Nanobody recognition of dynein light chain roadblock

The site on dynein light chain roadblock posed a mixed chemical problem. A strand and its flanking loops offered backbone groups and aliphatic side chains, while an adjoining helix placed small hydrophobic residues among polar and acidic ones. A binder had to cover the nonpolar patches while satisfying the polar groups between them.

Target sequence: MAEVDEIVKRLQAQKGVEGVIIANSEGIAIRSTLEDQHTVQYVALIQPLLVKAKKMLLEMDPSDDFTYLRVRTEKNEIIITADKEYFMVAIQKPAP

Starting nanobody sequence: QVQLVETGGGLVQAGGSLRLSCAASGSTFRIRVMGWFRQAPGKEREFVATIVVGSGSTYYADSVKGRFTISRDNGKNMVYLQMHSLKPEDTAIYYCAAEARDPDDEGILNYYWGQGTQVTVSS

Predicted structure:
Amino acid sequence: MAEVDEIVKRLQAQKGVEGVIIANSEGIAIRSTLEDQHTVQYVALIQPLLVKAKKMLLEMDPSDDFTYLRVRTEKNEIIITADKEYFMVAIQKPAP
Amino acid sequence: QVQLVETGGGLVQAGGSLRLSCAASGSTFRIRVMGWFRQAPGKEREFVATIVVGSGSTYYADSVKGRFTISRDNGKNMVYLQMHSLKPEDTAIYYCAAEARDPDDEGILNYYWGQGTQVTVSS
Repeated sequence: MAEVDEIVKRLQAQKGVEGVIIANSEGIAIRSTLEDQHTVQYVALIQPLLVKAKKMLLEMDPSDDFTYLRVRTEKNEIIITADKEYFMVAIQKPAP
Repeated sequence: QVQLVETGGGLVQAGGSLRLSCAASGSTFRIRVMGWFRQAPGKEREFVATIVVGSGSTYYADSVKGRFTISRDNGKNMVYLQMHSLKPEDTAIYYCAAEARDPDDEGILNYYWGQGTQVTVSS
């Protein structure tokens, strides 16, 4: 709780970060700096994306390990990290 | 505190329909999101559907899109899950969930869970 809260505050304070979400492996958001509609939307869409990305890596090279997924769009960059218990989503402005 | 009570579960044949209801009571004014999750024996609990209270926006797991509809009663803290074209794979305990932002730290999401209602779909 306190550790996760500190991590969220540190990430949100970084330049260009617009939002941070932490969700458990069941797709339940436990922390979010974003409003409810976007929080639900990101978690619902990202969870299956993350599962597919991990499966792809396992099939391509079982000796490798997933670290993070980066999705860059015209408007922002979405950084998704995960471990066994939860995943974290950071939304930031694209680097110039 | 928030209490959630699910009703409407039961046994239904494949292809059938059921409607689940969830009533929220207690300190419900902070509830911002309501939804349904399910857990089959030996599996992790999985997301089914959610509805955002203010905007009415809805989101569904891919496995239920086009078959399930989440809705909310206007002016009440009731949420429904209308299920059509049920499959044996939909057999699970269905849990109602409500989400509220913590009053002291709005970044913290507090969840309230019902006791669950069993849905069994026979082949």

All structures and binding changes described here came from a computational model's assessment of predicted interfaces, and none was measured. Numbering runs sequentially along each chain rather than by an antibody scheme. Substitutions were made in the nanobody, and each design was compared with its parent, the best design up to that point.

1. Y111E, in CDR3, was predicted to be strongly deleterious. The tyrosine had packed against target I28 and A29 and hydrogen-bonded to the A29 backbone, whereas glutamate only grazed target N24 and I28. A shorter, charged side chain was probably a poor match for this nonpolar patch, and the starting design remained the parent.

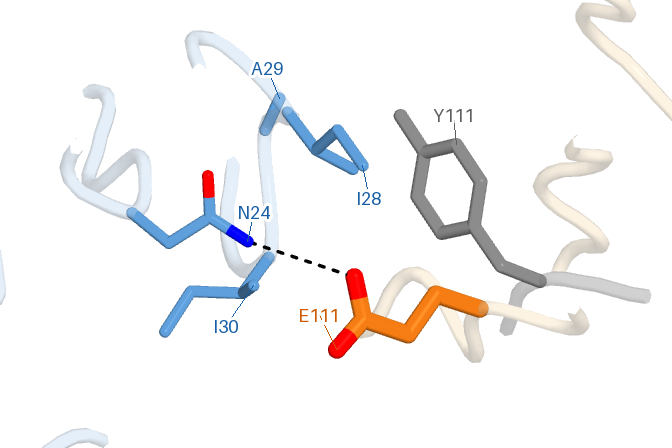
Y111E beside target N24, I28, A29 and I30, with the old side chain in gray, the new one in orange and target residues in blue. Throughout, dashed lines are the polar contacts of just the one model drawn; only those that persist from model to model count as bonds in the text.

2. With G107L, also in CDR3, the modelled interface improved. Glycine had supplied only a backbone hydrogen bond to target S32. Leucine kept this bond and added packing against target D5, V8, R31 and S32, suggesting that there was room for a side chain here. The substitution was carried forward.

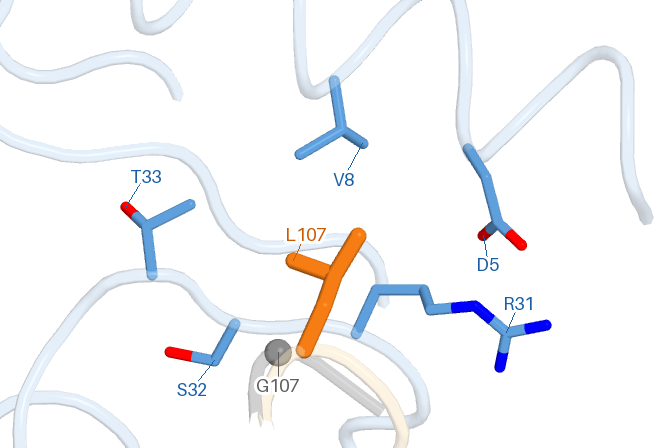
G107L with target D5, V8, R31, S32 and T33.

3. Y111F made the nanobody far less likely to bind, by the model. No reliable pose emerged, and the substitution was discarded. Phenylalanine retains the ring but lacks the hydroxyl, so the tyrosine's hydrogen bond to the backbone of target A29 plausibly mattered in addition to its packing.

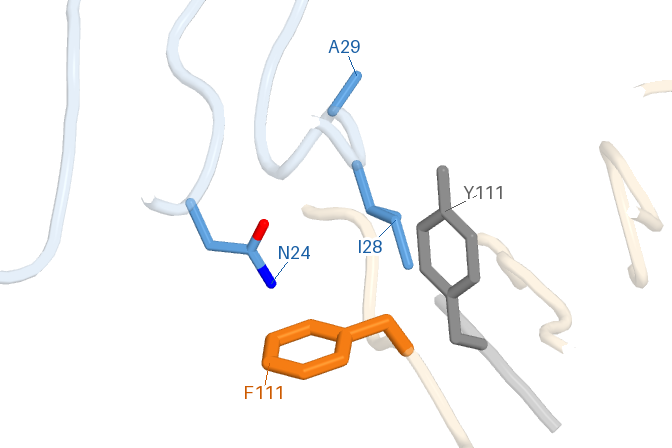
Y111F with target N24, I28 and A29.

4. The L107P design was expected to be a much weaker binder and was not retained. Proline still showed a backbone hydrogen bond with target S32, but packed against T33 in place of the leucine's partners. Its ring restricts the backbone, which may have strained the loop, although the contacts alone did not establish a cause.

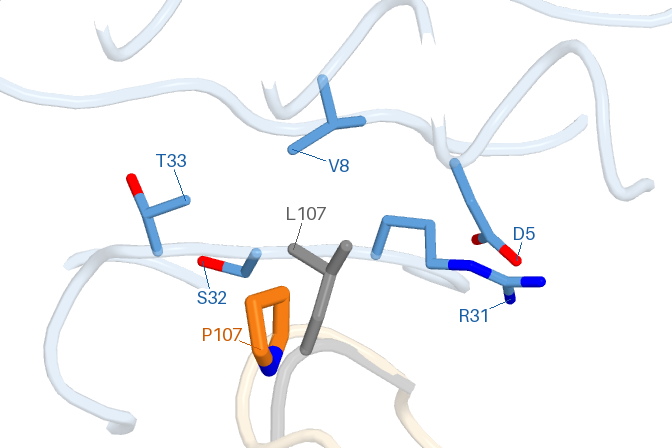
L107P with target D5, V8, R31, S32 and T33.

5. On introducing R101L in CDR3, the modelled interface deteriorated sharply, and the parent was kept. Arginine had hydrogen-bonded to the backbone of target S32 and L34 and formed a salt bridge with D36. A leucine side chain can do neither, which probably explains why the variant could not be placed with confidence.

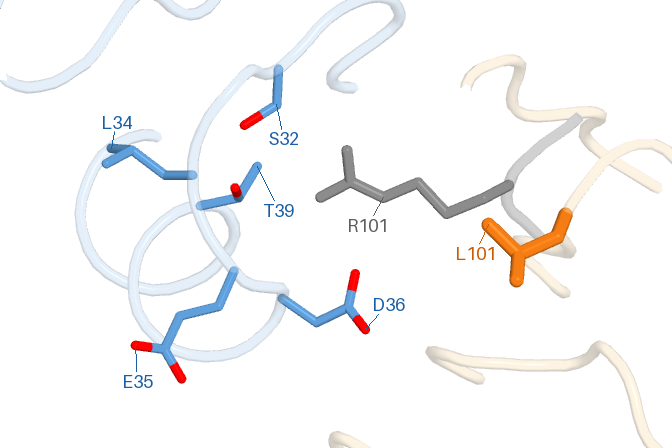
R101L, laid onto the parent's pose, with target S32, L34, E35, D36 and T39.

6. The CDR3 pair E99M/P103K was predicted to be beneficial and became part of the parent. Glutamate had held a negative charge close to target D36, whereas methionine packed against that residue. Position 103 made no stable target contact as either proline or lysine. Relief of charge repulsion was a reasonable explanation, but neither substitution was tested alone, so the gain belonged to the pair.

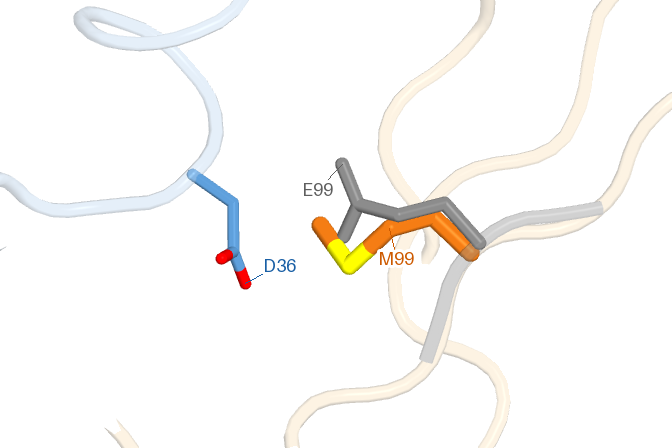
E99M with target D36.

7. T50R/R101N was far less likely to bind, by the model, and was set aside. In the parent, T50 of CDR2 had packed against target V40, but the variant yielded no dependable pose. Asparagine lacks the reach and charge of R101, while arginine at position 50 may have crowded the valine. The two effects could not be separated, though the result agreed with that of R101L.

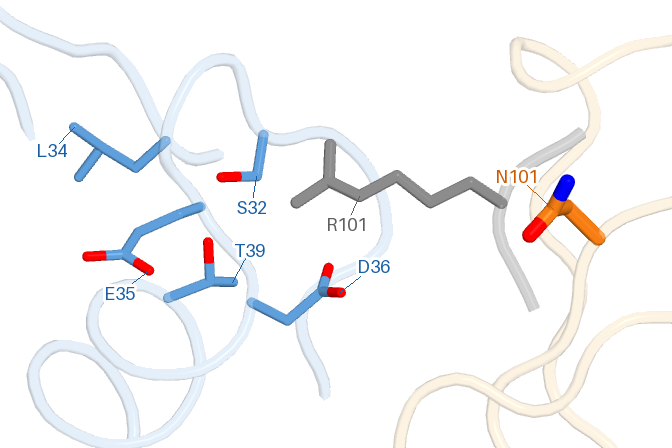
R101N, laid onto the parent's pose, with target S32, L34, E35, D36 and T39.

8. For D105A/L107K in CDR3, the prediction was again strongly deleterious, leaving the parent unchanged. Alanine removed a repulsion with target D5 but also a salt bridge with target K9. Lysine kept the backbone bond to target S32 and shifted its packing to T33. Either the lost salt bridge or a new positive charge near target K9 and R31 could have been responsible.

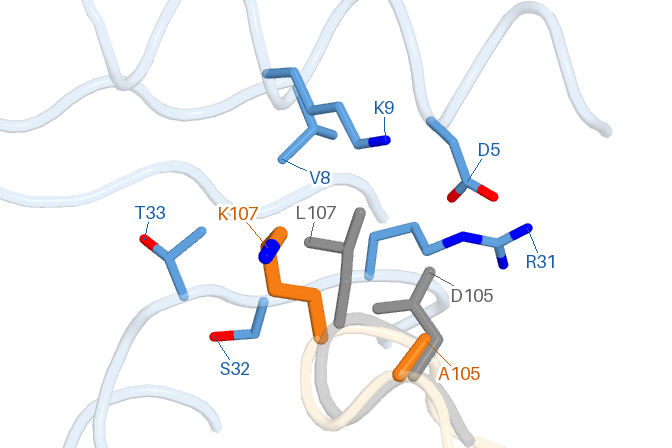
D105A/L107K with target D5, V8, K9, R31, S32 and T33.

9. R32S, in CDR1, was predicted to be neutral and was not adopted. The arginine's packing and salt bridge with target D36 gave way to a serine hydrogen bond with the same residue. The two nanobody arginines that engaged D36 thus appeared unequal, with R32 replaceable in a way that R101 had not been.

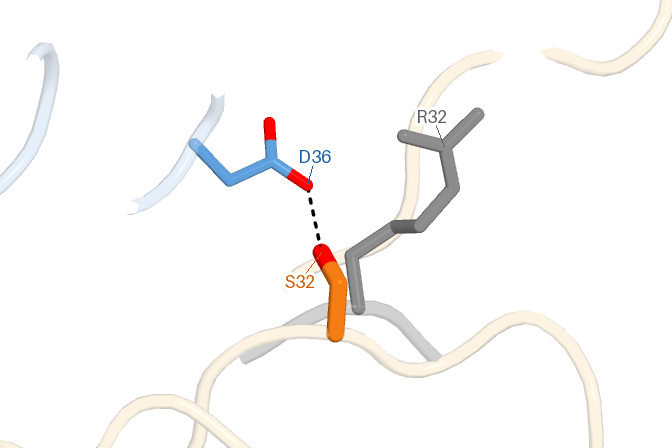
R32S with target D36.

10. S57T/L109K was expected to be a far weaker binder and was dropped. No credible pose was obtained. In the parent, S57 of CDR2 had hydrogen-bonded to target Q37, while L109 of CDR3 had packed against target A29, I30 and R31 and paired its backbone with I30. Burying a lysine against this strand seemed the likelier difficulty, but the conservative threonine substitution could not be excluded.

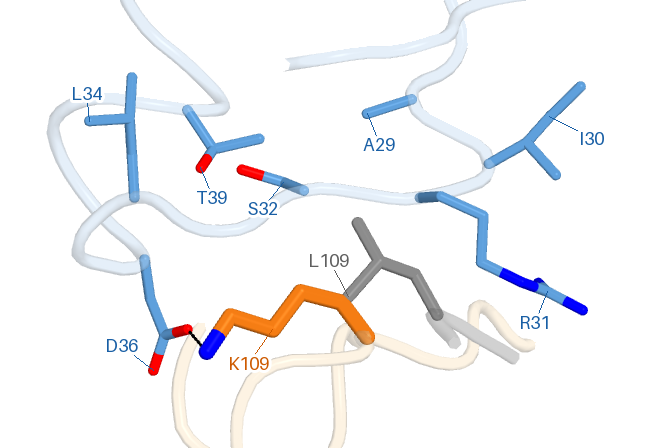
L109K with target A29, I30, R31, S32, L34, D36 and T39.

11. S57Y left the modelled interface about as good as before, so serine was retained. Tyrosine packed against target Q37 without the serine's hydrogen bond, and framework F47 lost contact with target A44. Position 57 apparently tolerated a much larger side chain and did not depend on that bond.

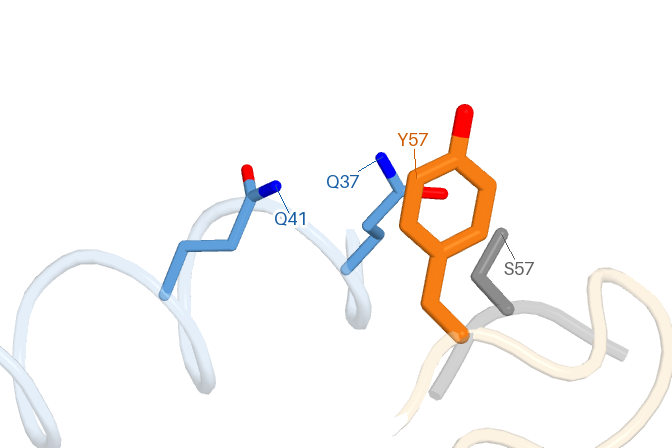
S57Y with target Q37 and Q41.

12. The L107T design was more likely to bind, by the model, and became the parent. Threonine preserved the backbone bond to target S32 and packed against S32 and T33, while nanobody Y111 regained packing against target A29. The leucine's contacts with target D5, V8 and R31 were therefore dispensable. Proline and lysine had also touched T33, so that contact could not explain the gain. A β-branched residue may instead have favored an extended backbone beside the target strand.

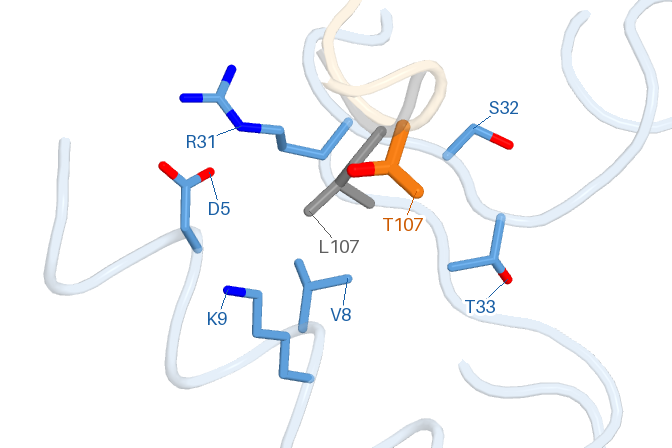
L107T with target D5, V8, K9, R31, S32 and T33.

13. I108Y, in CDR3, was predicted to be deleterious and was not kept. Like isoleucine, tyrosine packed against target R31, and it added packing and a hydrogen bond with target D5. Nanobody T107 also gained hydrogen bonds to R31. These added contacts did not account for the decline, which may have reflected the cost of accommodating a bulky ring.

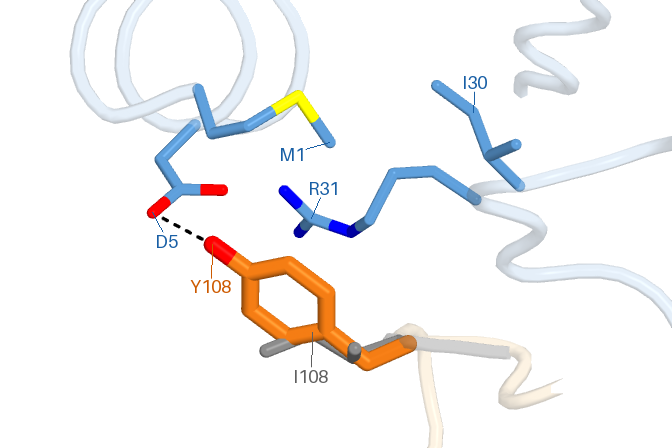
I108Y with target M1, D5, I30 and R31.

14. With I108V, the design was expected to bind about as well as the parent, which stayed in place. Valine preserved the packing against target R31, suggesting that a compact, branched aliphatic side chain was sufficient.

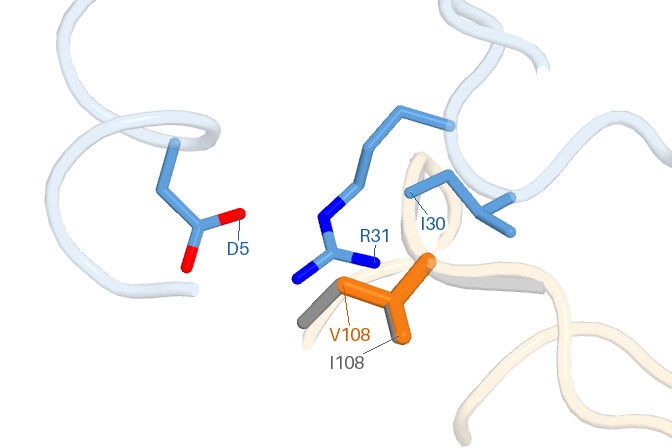
I108V with target D5, I30 and R31.

15. G54S/L109I was neutral in the prediction and was not carried forward. Position 54 of CDR2 had no persistent target contact before or after, and isoleucine reproduced the leucine's packing and backbone bond along the target strand. Nanobody Y111 lost its packing and hydrogen bond with target A29, while nanobody M99 gained packing against D36 and R101 a hydrogen bond to T39. These changes may have offset one another, and the A29 bond was evidently not required in every context.

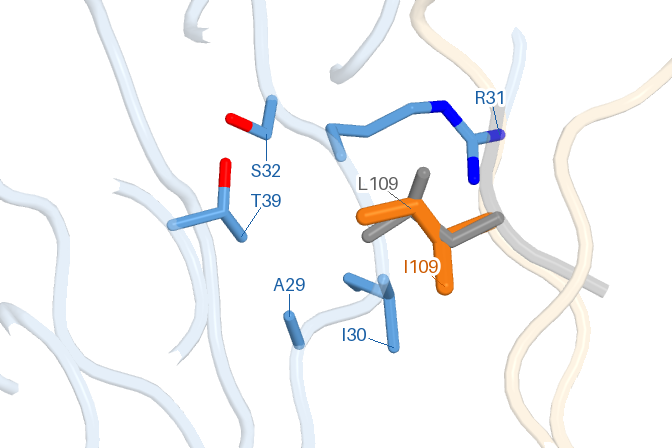
L109I with target A29, I30, R31, S32 and T39.

16. After Y59T in CDR2, the design was about as likely to bind, by the model, and the parent was retained. Tyrosine had packed against target V40 and Q41, whereas threonine only brushed these residues and A44. Nanobody S55 also lost its hydrogen bond to target Q37. These helix contacts therefore seemed to contribute little.

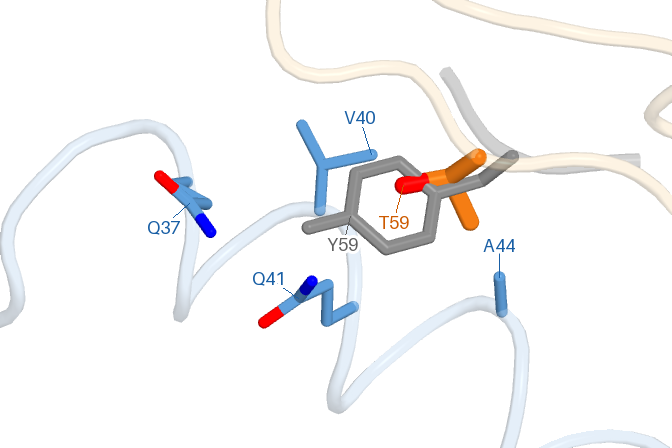
Y59T with target Q37, V40, Q41 and A44.

The best design overall was design 12, which differed from the start by E99M/P103K/G107T. It had a confidently modelled interface and was expected to be a much stronger binder than the starting nanobody.

Final sequence: QVQLVETGGGLVQAGGSLRLSCAASGSTFRIRVMGWFRQAPGKEREFVATIVVGSGSTYYADSVKGRFTISRDNGKNMVYLQMHSLKPEDTAIYYCAAMARDKDDETILNYYWGQGTQVTVSS

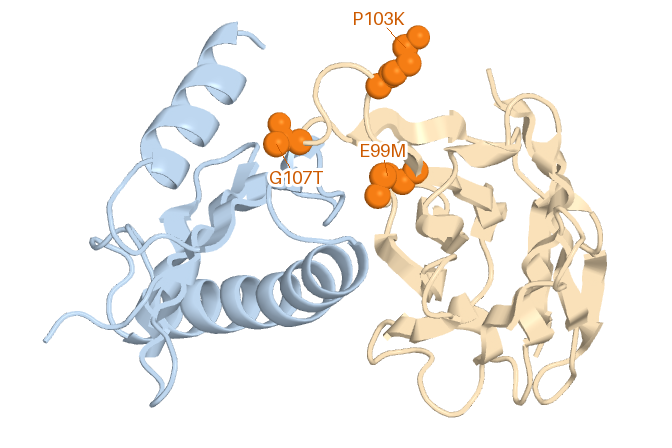
The whole final complex, with the target in pale blue, the nanobody in pale orange and the side chains that differ from the start as orange spheres.

Taken together, the predictions favored an interface carried by CDR3 along target I28 to D36. They favored arginine at nanobody position 101, reaching both the target backbone and D36, and tyrosine at 111, offering a ring and a hydroxyl beside target I28 and A29. Positions 107 and 109 paired their backbones with the target strand, with threonine preferred at 107 and leucine or isoleucine suitable at 109. Isoleucine or valine sufficed at 108. Methionine at 99 with lysine at 103 was favored as a pair, perhaps because it removed an acid from beside target D36. Positions 32, 57 and 59 were more permissive, and the framework contacts with target E26, I28 and A44 were not tested directly. The predictions argued against replacing R101 or Y111, against proline at 107 and against tyrosine at 108. Less certainly, since each was tested only in a pair, they also disfavored lysine at 107 or 109.